A tryptophan stood out at the site on this target, a Streptomyces acyl carrier protein. It lay in a helix, next to an aspartate, and the starting antibody Fv approached it with both chains.

Target sequence: MSVPATDRPTSTERTEHSVESLSSWLADRIALYLQRSPSEIVSTVPLAEYGLDSVAALSLCGDIEEDFDLVLEPTVAWDYPTVDALAGHLVEELRDVQSEAR

Starting Fv: VH: EVQLLESGGGLVQPGGSLRLSCAASGFTSSNYRMNWVRQAPGKGLEWVSSINKNGENTYYADSLKGRFTISRDNSKNTLYLQMNSLRAEDTAVYYCARLDISYLDIWGQGTLVTVSS VL: QSVLTQPPSASGTPGQRVTISCTGTSSNSESLAIISWYQQLPGTAPKLLIYGNDKRPSGVPNRFSGSKSGTSASLAISGLRSEDFADYYCGTLDLSRKVFVFGGGTRLEIK

Backbone model:
């Protein structure tokens, strides 16, 4: 199966982020690590209830760093325990990085 | 270089209070989750508490909830532990430690707290 | 709270290899933790010895190595030296309980 180009990072898509778009991206990645369908990931349910472990959390942090140029640590799951909470945090981190670069 | 320096330990009576400080130097502490770890004489390491980068989220070992309060002042690069209602079993060396990703990579030298009548 | 079990002591003679185990509890549905190891020389603060199960920080000799399989982790020390007399602790994050957990520690004696 050929992979559509729409899943690849582009500069335009990478620079415009919302809680909704990051929540969708996060749900897809978490489902991949848990070997589940994205539809099984409810954005308001704590990630610990899905059994997200430190290995999966580190992998997710690596993907975030590659895709968004952010550094996150697995303990963000303590502070922002749902997909929605984490997405909200990522939006703030991306805005802070852009602000400081100016 | 990168250093953590605890202070504020001493002798205190049961039921008393004490505030520990940990001064960070050589790095910006607001970039890291910070922790307190204690060790009773002749015993192993016991994690006590953690605080996130901006100080808004705090976590404690179950046995210590309600008596100890972790805080930080990022403008001073300093971590605190307020200890109230102290008991003899709180006698320990208290270390501050920096969390990097998932491990405690930098430790202070510790400060001794002795709770005795 | 989570439990990491270590033997309370281990011993060896100079030049030997020893291993120190660290065993956690888990179920079939729980994911495995990432283990770090800490060395505490007599009268000193702990220091990071191994991170990410098997990685050494700068300055740690390669005779220290870590490994993990299932719910069990091992610290191996080859070419034992008298300066390896210390207490060794494993540690891990527990993300669901929002704590950091240490093992009980292993006192390594060099005979």
């Amino acid at each position: 199966m050929s992979v559509p180009a729409t899943d690849r990072p582009t500069s335009t898509e990478r620079t415009e982020h919302s809680v909704e778009s990051l929540s969708s991206w996060l749900a897809d990645r978490i489902a991949l690590y848990l070997q589940r369908s994205p539809s099984e990931i409810v954005s308001t349910v704590p990630l610990a209830e899905y059994g997200l472990d430190s290995v999966a959390a580190l992998s997710l942090c690596g993907d975030i760093e590659e895709d968004f140029d952010l550094v996150l640590e697995p303990t963000v799951a303590w502070d922002y325990p749902t997909v929605d909470a984490l997405a909200g945090h990522l939006v703030e981190e991306l805005r802070d990085v852009q602000s400081e670069a100016r | 270089e990168v250093q953590l320096l605890e202070s504020g330990g001493g002798l205190v009576q049961p039921g008393g209070s004490l505030r520990l400080s940990c001064a960070a130097s050589g790095f910006t502490s607001s970039n890291y989750r910070m922790n307190w770890v204690r060790q009773a004489p002749g015993k192993g390491l016991e994690w006590v508490s953690s605080i996130n980068k901006n100080g808004e989220n705090t976590y404690y070992a179950d046995s210590l909830k309600g008596r100890f309060t972790i805080s930080r002042d990022n403008s001073k690069n300093t971590l605190y532990l307020q200890m109230n209602s102290l008991r003899a079993e709180d006698t320990a060396v208290y270390y501050c430690a920096r969390l990097d990703i998932s491990y405690l990579d930098i430790w202070g030298q510790g400060t001794l707290v002795t709770v005795s009548s | 709270q989570s439990v990491l079990t270590q033997p309370p002591s281990a011993s060896g003679t100079p030049g030997q290899r020893v291993t120190i185990s660290c065993t956690g509890t888990s179920s079939n549905s729980e994911s495995l933790a990432i283990i770090s190891w800490y060395q505490q020389l007599p009268g000193t603060a702990p220091k990071l010895l191994i991170y990410g199960n098997d990685k050494r920080p700068s300055g740690v000799p390669n005779r220290f190595s870590g490994s993990k399989s299932g719910t069990s982790a091992s610290l191996a020390i080859s070419g034992l030296r008298s300066e390896d007399f210390a207490d060794y602790y494993c540690g891990t994050l527990d993300l669901s309980r929002k704590v950091f957990v240490f093992g009980g520690g292993t006192r390594l004696e060099i005979k």

Residues are numbered sequentially along each chain, without an antibody numbering scheme. Every structure, and every verdict on whether a mutation helped or hurt binding, came from computation rather than measurement.

That tryptophan, Trp78, was surrounded by heavy-chain Arg33 and Tyr59 and light-chain Leu93, Leu95 and Lys98. The heavy chain also covered the target's Glu73, Pro74, Thr75 and Asp79, while the light chain reached Ser54, Val55 and Leu58 on another helix. The starting design served as the first running best.

## Mutant 1: light-chain 93 and 100

Light-chain L93D/F100D altered CDR-L3, where Leu93 rested against the target's Thr75 and Trp78 and Phe100 grazed Trp78. The mutant ranked far worse than the start and gave no reliable complex. Burying carboxylates beside an indole, on an already acidic target, was probably costly.

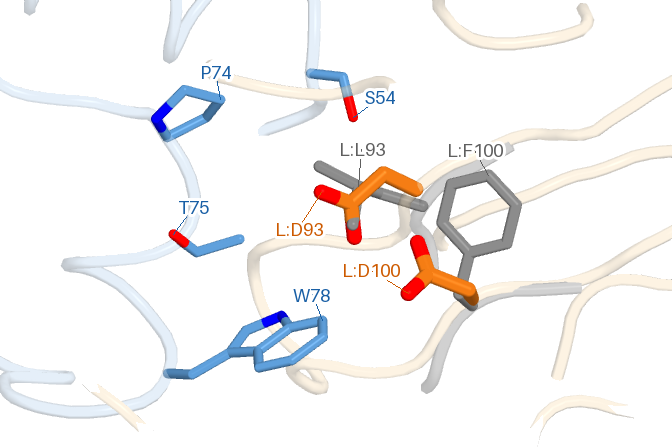
Light-chain L93D/F100D overlaid on the earlier pose near Ser54, Pro74, Thr75 and Trp78, with old side chains gray, new ones orange and target residues blue. Throughout, dashed lines are the polar contacts of just the one model drawn; some don't hold up in repeat predictions, and the text doesn't count them.

## Mutant 2: heavy-chain 50 and 100, light-chain 34

Heavy-chain S50N/D100Y came with light-chain I34L. Ser50 had brushed the target's Trp78, Asp100 sat near the like-charged Glu73, and Ile34 lay against Ser54, Val55 and Leu58. The combination ranked far worse. With no dependable pose to inspect, the cause stayed open, and any benefit from removing the charge repulsion was hidden.

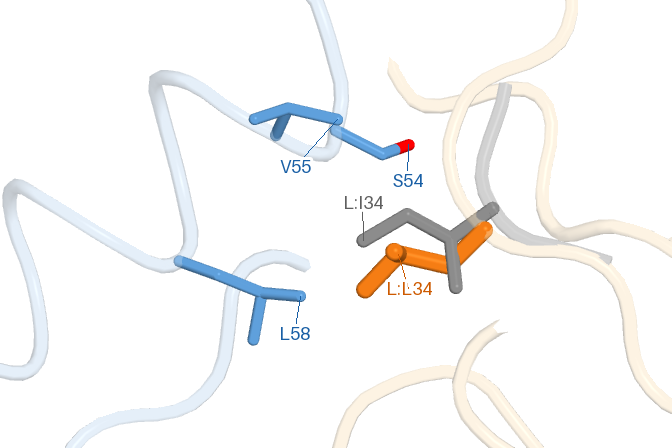
Light-chain I34L overlaid on the earlier pose beside Ser54, Val55 and Leu58.

## Mutant 3: heavy-chain 31 and 101, light-chain 99

Heavy-chain N31S/I101V was joined by light-chain V99S. Ile101 in CDR-H3 had touched the target's Leu58, Glu73 and Pro74, with a backbone hydrogen bond to Glu73. Asn31 had no lasting contact, and Val99 skimmed Trp78.

This mutant ranked better and became the running best. Val101 kept Glu73 and Pro74 but gave up Leu58 and the hydrogen bond, while the serines behaved like their predecessors. The contacts did not explain the gain.

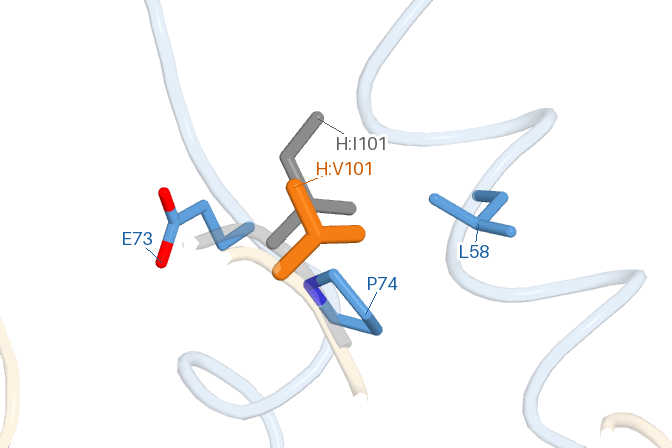
Heavy-chain I101V with the target's Leu58, Glu73 and Pro74.

## Mutant 4: light-chain 29 and 34

Light-chain S29K/I34P changed CDR-L1, where Ser29 just reached the target's Asp53 and Ile34 now covered Val55 and Leu58. It ranked worse than mutant 3. Lys29 found no stable partner, and Pro34 scarcely reached Leu58. Light-chain Leu95 picked up Leu58, but heavy-chain Val101 lost Pro74. Proline probably covered the hydrophobic helix face less well than isoleucine.

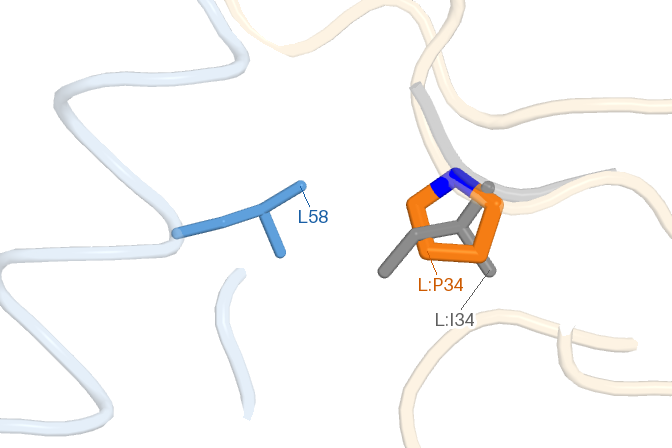
Light-chain I34P near Leu58, with the old binder overlaid on the new pose.

## Mutant 5: heavy-chain 57, light-chain 31 and 96

Heavy-chain N57F accompanied light-chain S31D/S96A. Asn57 in CDR-H2 had leaned on the target's Asp79, Ser31 made no consistent contact, and Ser96 grazed Ala48.

The result ranked better, replacing mutant 3 as the running best. Phe57 retained Asp79 and extended to Tyr80, while the light-chain positions gained no partners. An aromatic ring meeting the tyrosine was the likeliest reason, although it was not tested alone.

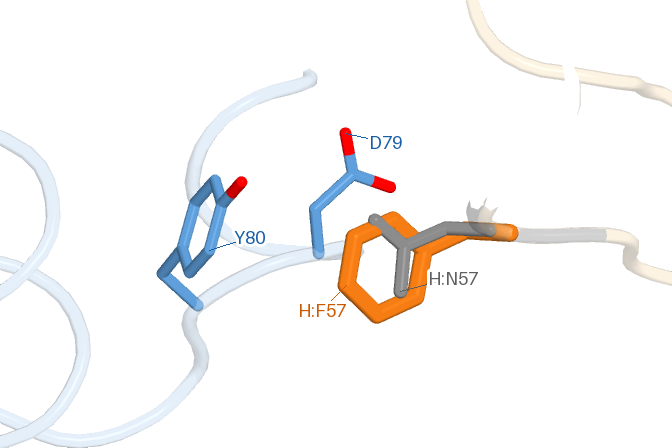
Heavy-chain N57F with the target's Asp79 and Tyr80.

## Mutant 6: light-chain 93 and 95

Light-chain L93F/L95R replaced both leucines flanking the target's Trp78. Leu93 also touched Thr75, and Leu95 now touched Asp53 and Ser54. The mutant ranked far worse than mutant 5, and its placement on the target was uncertain. A rigid ring and a long, charged side chain may have fitted poorly where the leucines had enclosed the indole.

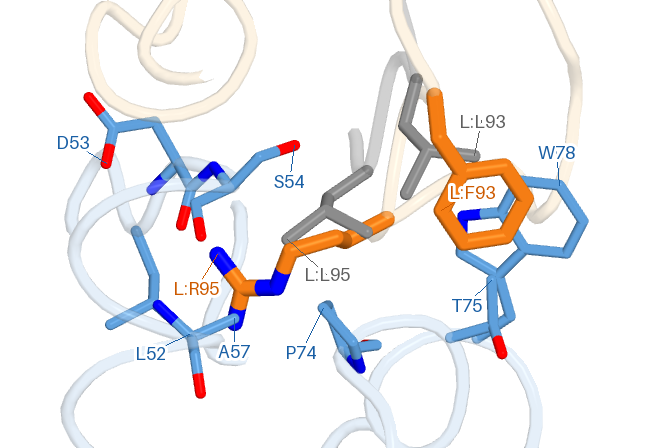
Light-chain L93F/L95R overlaid on the earlier pose among Asp53, Ser54, Thr75 and Trp78.

## Mutant 7: heavy-chain 57, light-chain 29 and 34

Heavy-chain F57N was combined with light-chain S29I/I34S. Phe57 had spanned the target's Asp79 and Tyr80, Ser29 brushed Asp53, and Ile34 covered Ser54, Val55 and Leu58.

The ranking was far worse. Asn57 held only Asp79, neither new light-chain residue kept a contact, and the pose shifted. Stripping hydrophobic contact from opposite edges of the site probably loosened the fit.

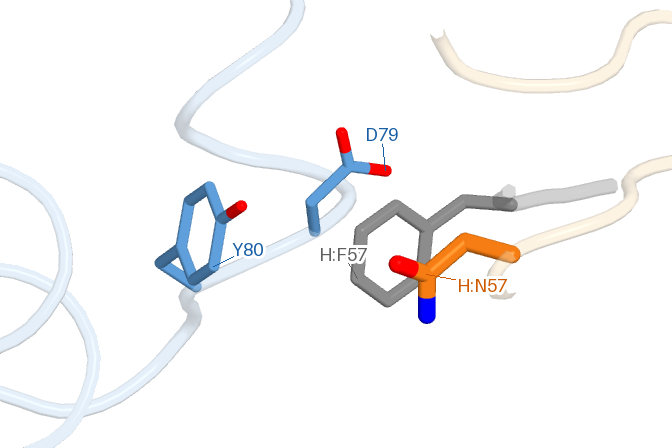
Heavy-chain F57N with the target's Asp79 and Tyr80.

## Mutant 8: heavy-chain 100, light-chain 93

Heavy-chain D100K reversed the charge near the target's Glu73, and light-chain L93F enlarged the residue lying on Thr75 and Trp78. Together they ranked far worse, with no trustworthy pose. Lysine should suit a nearby glutamate, so suspicion fell on Phe93, shared with mutant 6, though Lys100 could not be cleared.

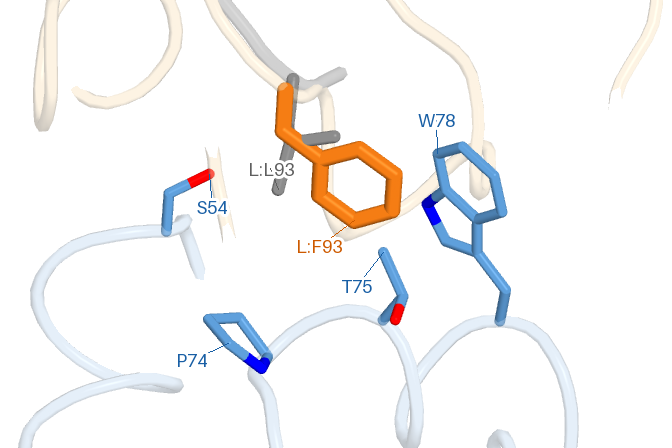
Light-chain L93F overlaid on the earlier pose near Ser54, Pro74, Thr75 and Trp78.

## Mutant 9: light-chain 29, 93 and 98

In light-chain S29L/L93M/K98R, the outgoing Ser29 had skimmed the target's Asp53 and Leu93 had contacted Thr75 and Trp78. Lys98 had lain along Trp78 and hydrogen-bonded to its backbone. This mutant also ranked far worse and could not be placed reliably. Methionine preserves hydrophobicity, so leucine's branched shape may have mattered, if position 93 was responsible.

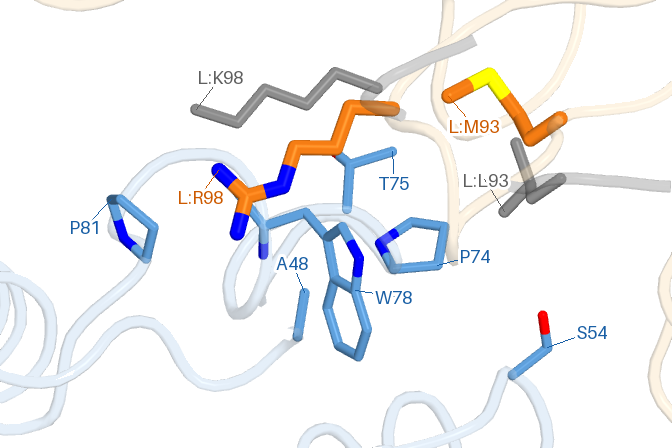
Light-chain L93M/K98R near Ser54, Thr75, Trp78 and Pro81.

## Mutant 10: heavy-chain 59, light-chain 93 and 99

Heavy-chain Y59F was paired with light-chain L93G/S99T. Tyr59 in CDR-H2 had pressed against the target's Trp78 and hydrogen-bonded to the Asp79 side chain and the backbone of both residues. Leu93 lay on Thr75 and Trp78, and Ser99 grazed Trp78.

The mutant ranked far worse, and no credible complex emerged. Losing either the tyrosine hydroxyl or the whole leucine side chain could have accounted for that.

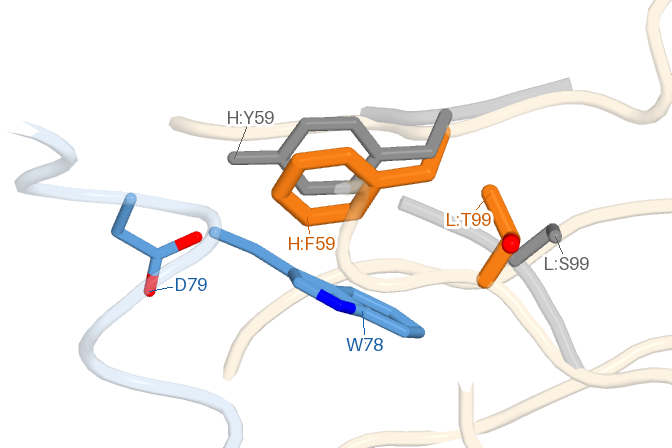
Heavy-chain Y59F and light-chain S99T overlaid on the earlier pose beside Trp78 and Asp79.

## Mutant 11: heavy-chain 59, light-chain 94 and 98

Heavy-chain Y59F returned with light-chain D94V/K98V. All the old residues had hydrogen-bonded to the target's Trp78, Asp94 through its own backbone, and Tyr59 also bonded to Asp79. The outcome ranked far worse, again without a settled pose. Phenylalanine and valine side chains cannot donate hydrogen bonds, so the polar network around the tryptophan had probably been dismantled.

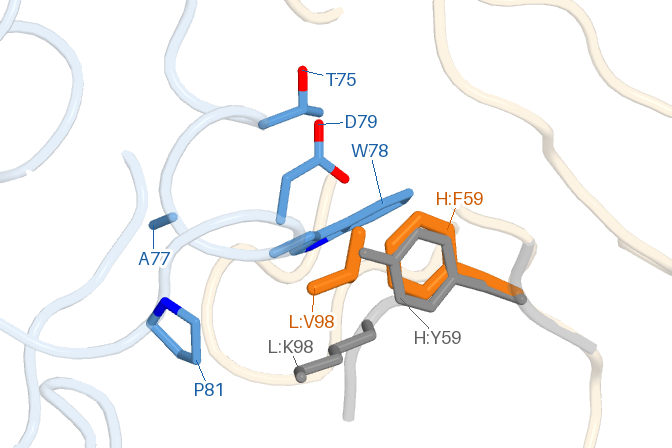
Heavy-chain Y59F and light-chain K98V overlaid on the earlier pose near Trp78, Asp79 and Pro81.

## Mutant 12: heavy-chain 59 and 99, light-chain 98

Heavy-chain Y59L/L99S came with light-chain K98R. Tyr59 had engaged the target's Trp78 and Asp79, Leu99 lightly touched Thr75, and Lys98 held Trp78.

This set ranked far worse. Arg98 reproduced the lysine's contacts, but Leu59 touched Trp78 without hydrogen bonding, heavy-chain Ser99 lost Thr75, and light-chain Ile34 left Ser54. The missing tyrosine bonds seemed the most plausible cost.

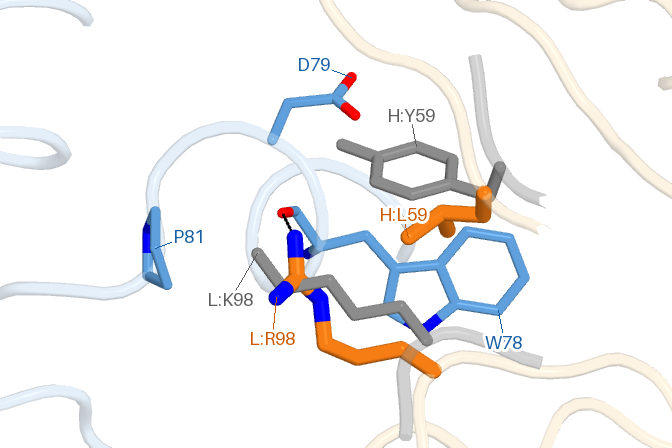
Heavy-chain Y59L and light-chain K98R with Trp78, Asp79 and Pro81.

## Mutant 13: heavy-chain 57 and 59

Heavy-chain F57Y/Y59V added a hydroxyl to the ring on the target's Asp79 and Tyr80 and replaced the tyrosine bonded to Trp78 and Asp79. The pair ranked worse. Tyr57 kept the phenylalanine's contacts, whereas Val59 retained only nonpolar contact with Trp78, and light-chain Asp94 lost its backbone bond. A hydroxyl at 57 apparently could not stand in for the one at 59.

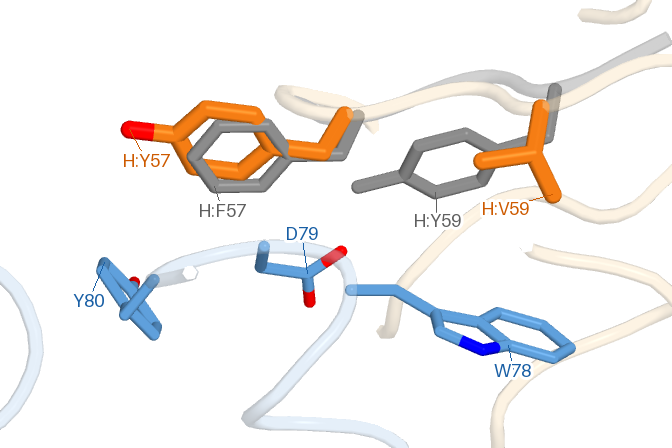
Heavy-chain F57Y/Y59V with Trp78, Asp79 and Tyr80.

## Mutant 14: heavy-chain 57 and 59, light-chain 32

Heavy-chain F57L/Y59I was tried with light-chain L32F. The heavy-chain rings had covered the target's Trp78, Asp79 and Tyr80, and Leu32 had brushed Val55.

Against the running best, it ranked far worse. Leu57 missed Tyr80, Ile59 touched Trp78 without hydrogen bonds, and Phe32 made no lasting contact. Heavy-chain Arg33 also lost its bond to Thr75. New light-chain hydrogen bonds to Ser54 and Trp78 apparently did not compensate.

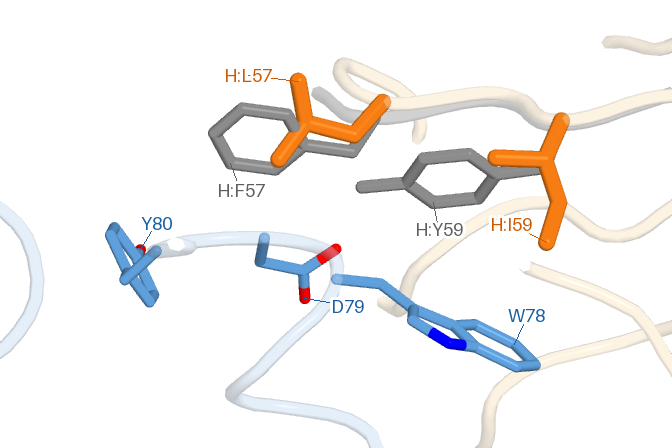
Heavy-chain F57L/Y59I with Trp78, Asp79 and Tyr80.

## Mutant 15: heavy-chain 59 and 101, light-chain 99

Heavy-chain Y59F/V101F accompanied light-chain S99V. Tyr59 had bonded to the target's Trp78 and Asp79, Val101 by now touched only Pro74, and Ser99 skimmed Trp78.

The mutant ranked worse. Phe101 spread across Leu58, Glu73 and Pro74, and Val99 still grazed Trp78. However, Phe59 met Trp78 without hydrogen bonds, and light-chain Ile34 lost Ser54 and Val55. The wider contact at 101 probably could not repay those losses.

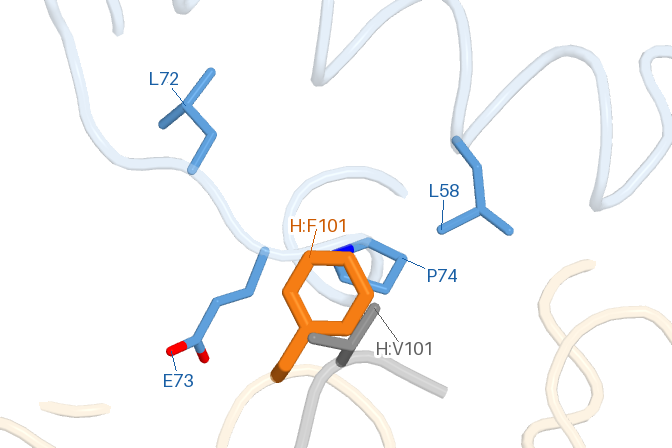
Heavy-chain V101F with Leu58, Leu72, Glu73 and Pro74.

## Mutant 16: light-chain 33 and 94

Light-chain A33L/D94T changed an alanine that just reached the target's Val55 and the aspartate whose backbone bonded to Trp78. It ranked far worse and yielded no dependable pose. Leucine may have crowded the helix, or threonine may have altered the conformation of CDR-L3.

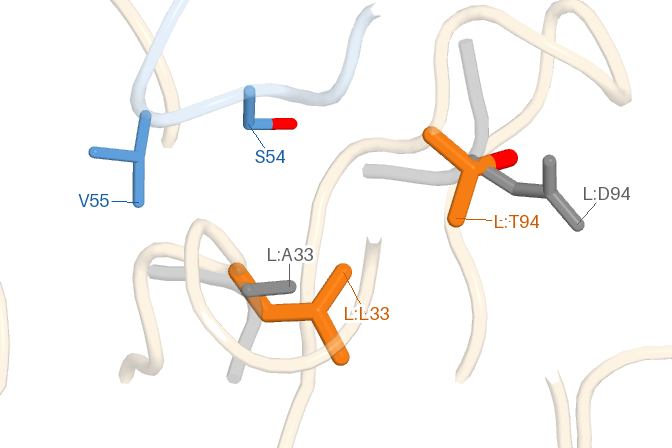
Light-chain A33L/D94T overlaid on the earlier pose near Ser54 and Val55.

## Mutant 17: light-chain 33, 94 and 95

Light-chain A33D/D94L/L95Y replaced Ala33 beside the target's Val55, Asp94 with its backbone bond to Trp78, and Leu95 against Asp53, Ser54 and Trp78.

The mutant ranked far worse. Tyr95 reached Ala48, Ala57, Ala77 and Trp78, bonding to the Ala77 backbone. Asp33 bonded to the Ser54 backbone but sat against the like-charged Asp53, and Leu94 only grazed Trp78. Heavy-chain Arg33 gained a salt bridge to Glu73, while Tyr59 lost its bond to the Asp79 backbone. Repulsion and disturbed central contacts probably outweighed the additions.

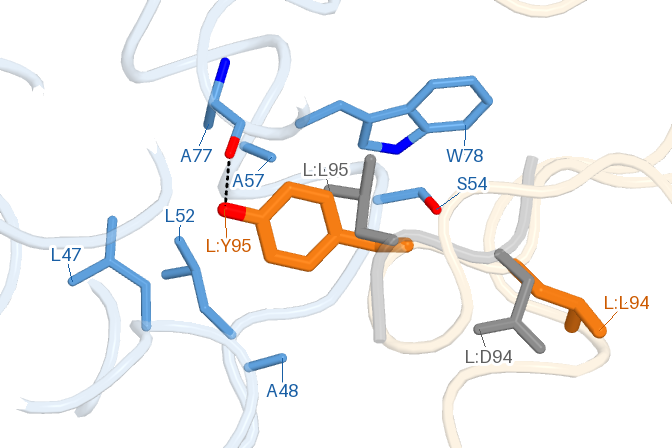
Light-chain D94L/L95Y near Ala48, Ser54, Ala57, Ala77 and Trp78.

## Mutant 18: light-chain 31 and 33

Light-chain D31S/A33G restored the original serine in place of an aspartate with no stable contact, and trimmed the alanine that brushed the target's Val55.

It ranked better than mutant 5 and became the running best. Ser31 lay against Asp53 and hydrogen-bonded to it, while Gly33 skimmed Asp53, Ser54 and Val55. Along the light chain, Ile34 gained a backbone bond to Ser54, Leu93 reached Ser54, and Leu95 reached Leu52. Removing a negative charge and a methyl group probably let CDR-L1 settle closer, though their shares could not be separated.

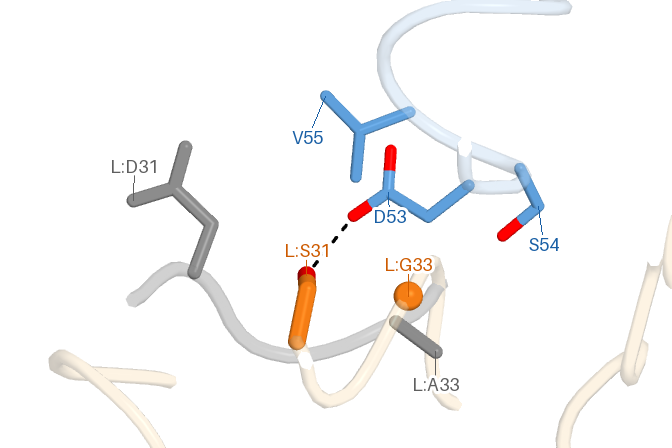
Light-chain D31S/A33G with Asp53, Ser54 and Val55.

## The final design

Mutant 18 was the overall best, ranking far better than the start with a confidently predicted interface. It carried heavy-chain N31S/N57F/I101V and light-chain A33G/S96A/V99S.

Final Fv: VH: EVQLLESGGGLVQPGGSLRLSCAASGFTSSSYRMNWVRQAPGKGLEWVSSINKNGEFTYYADSLKGRFTISRDNSKNTLYLQMNSLRAEDTAVYYCARLDVSYLDIWGQGTLVTVSS VL: QSVLTQPPSASGTPGQRVTISCTGTSSNSESLGIISWYQQLPGTAPKLLIYGNDKRPSGVPNRFSGSKSGTSASLAISGLRSEDFADYYCGTLDLARKSFVFGGGTRLEIK

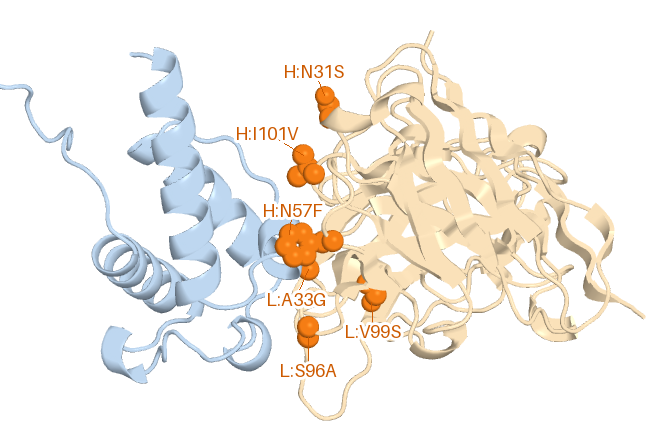
The final complex, with the target pale blue, the binder pale orange and side chains that differ from the start as orange spheres.

## What the target wanted

The predictions favored enclosing the target's Trp78 with light-chain Leu93 and Leu95 while hydrogen-bonding to it through heavy-chain Tyr59, light-chain Lys98 and the backbone of light-chain Asp94. Tyr59 offered both a ring for Trp78 and a hydroxyl for Asp79. Heavy-chain Arg33, never mutated, supplied a salt bridge to Asp79 and a hydrogen bond to Thr75.

Around that core, the predictions favored an aromatic at heavy-chain 57 for Tyr80, a compact hydrophobic residue at heavy-chain 101 for Pro74, and isoleucine at light-chain 34 for Val55 and Leu58. Near Asp53 they favored small, uncharged residues, with serine at light-chain 31 and glycine at 33.

They argued against bulk or negative charge at light-chain 33, and against replacing heavy-chain Tyr59 or light-chain Ile34, Leu93, Asp94 or Leu95. Every such mutant ranked worse, although each carried other mutations too. The repulsion between heavy-chain Asp100 and the target's Glu73 remained, and whether relieving it alone would raise predicted affinity was left untested.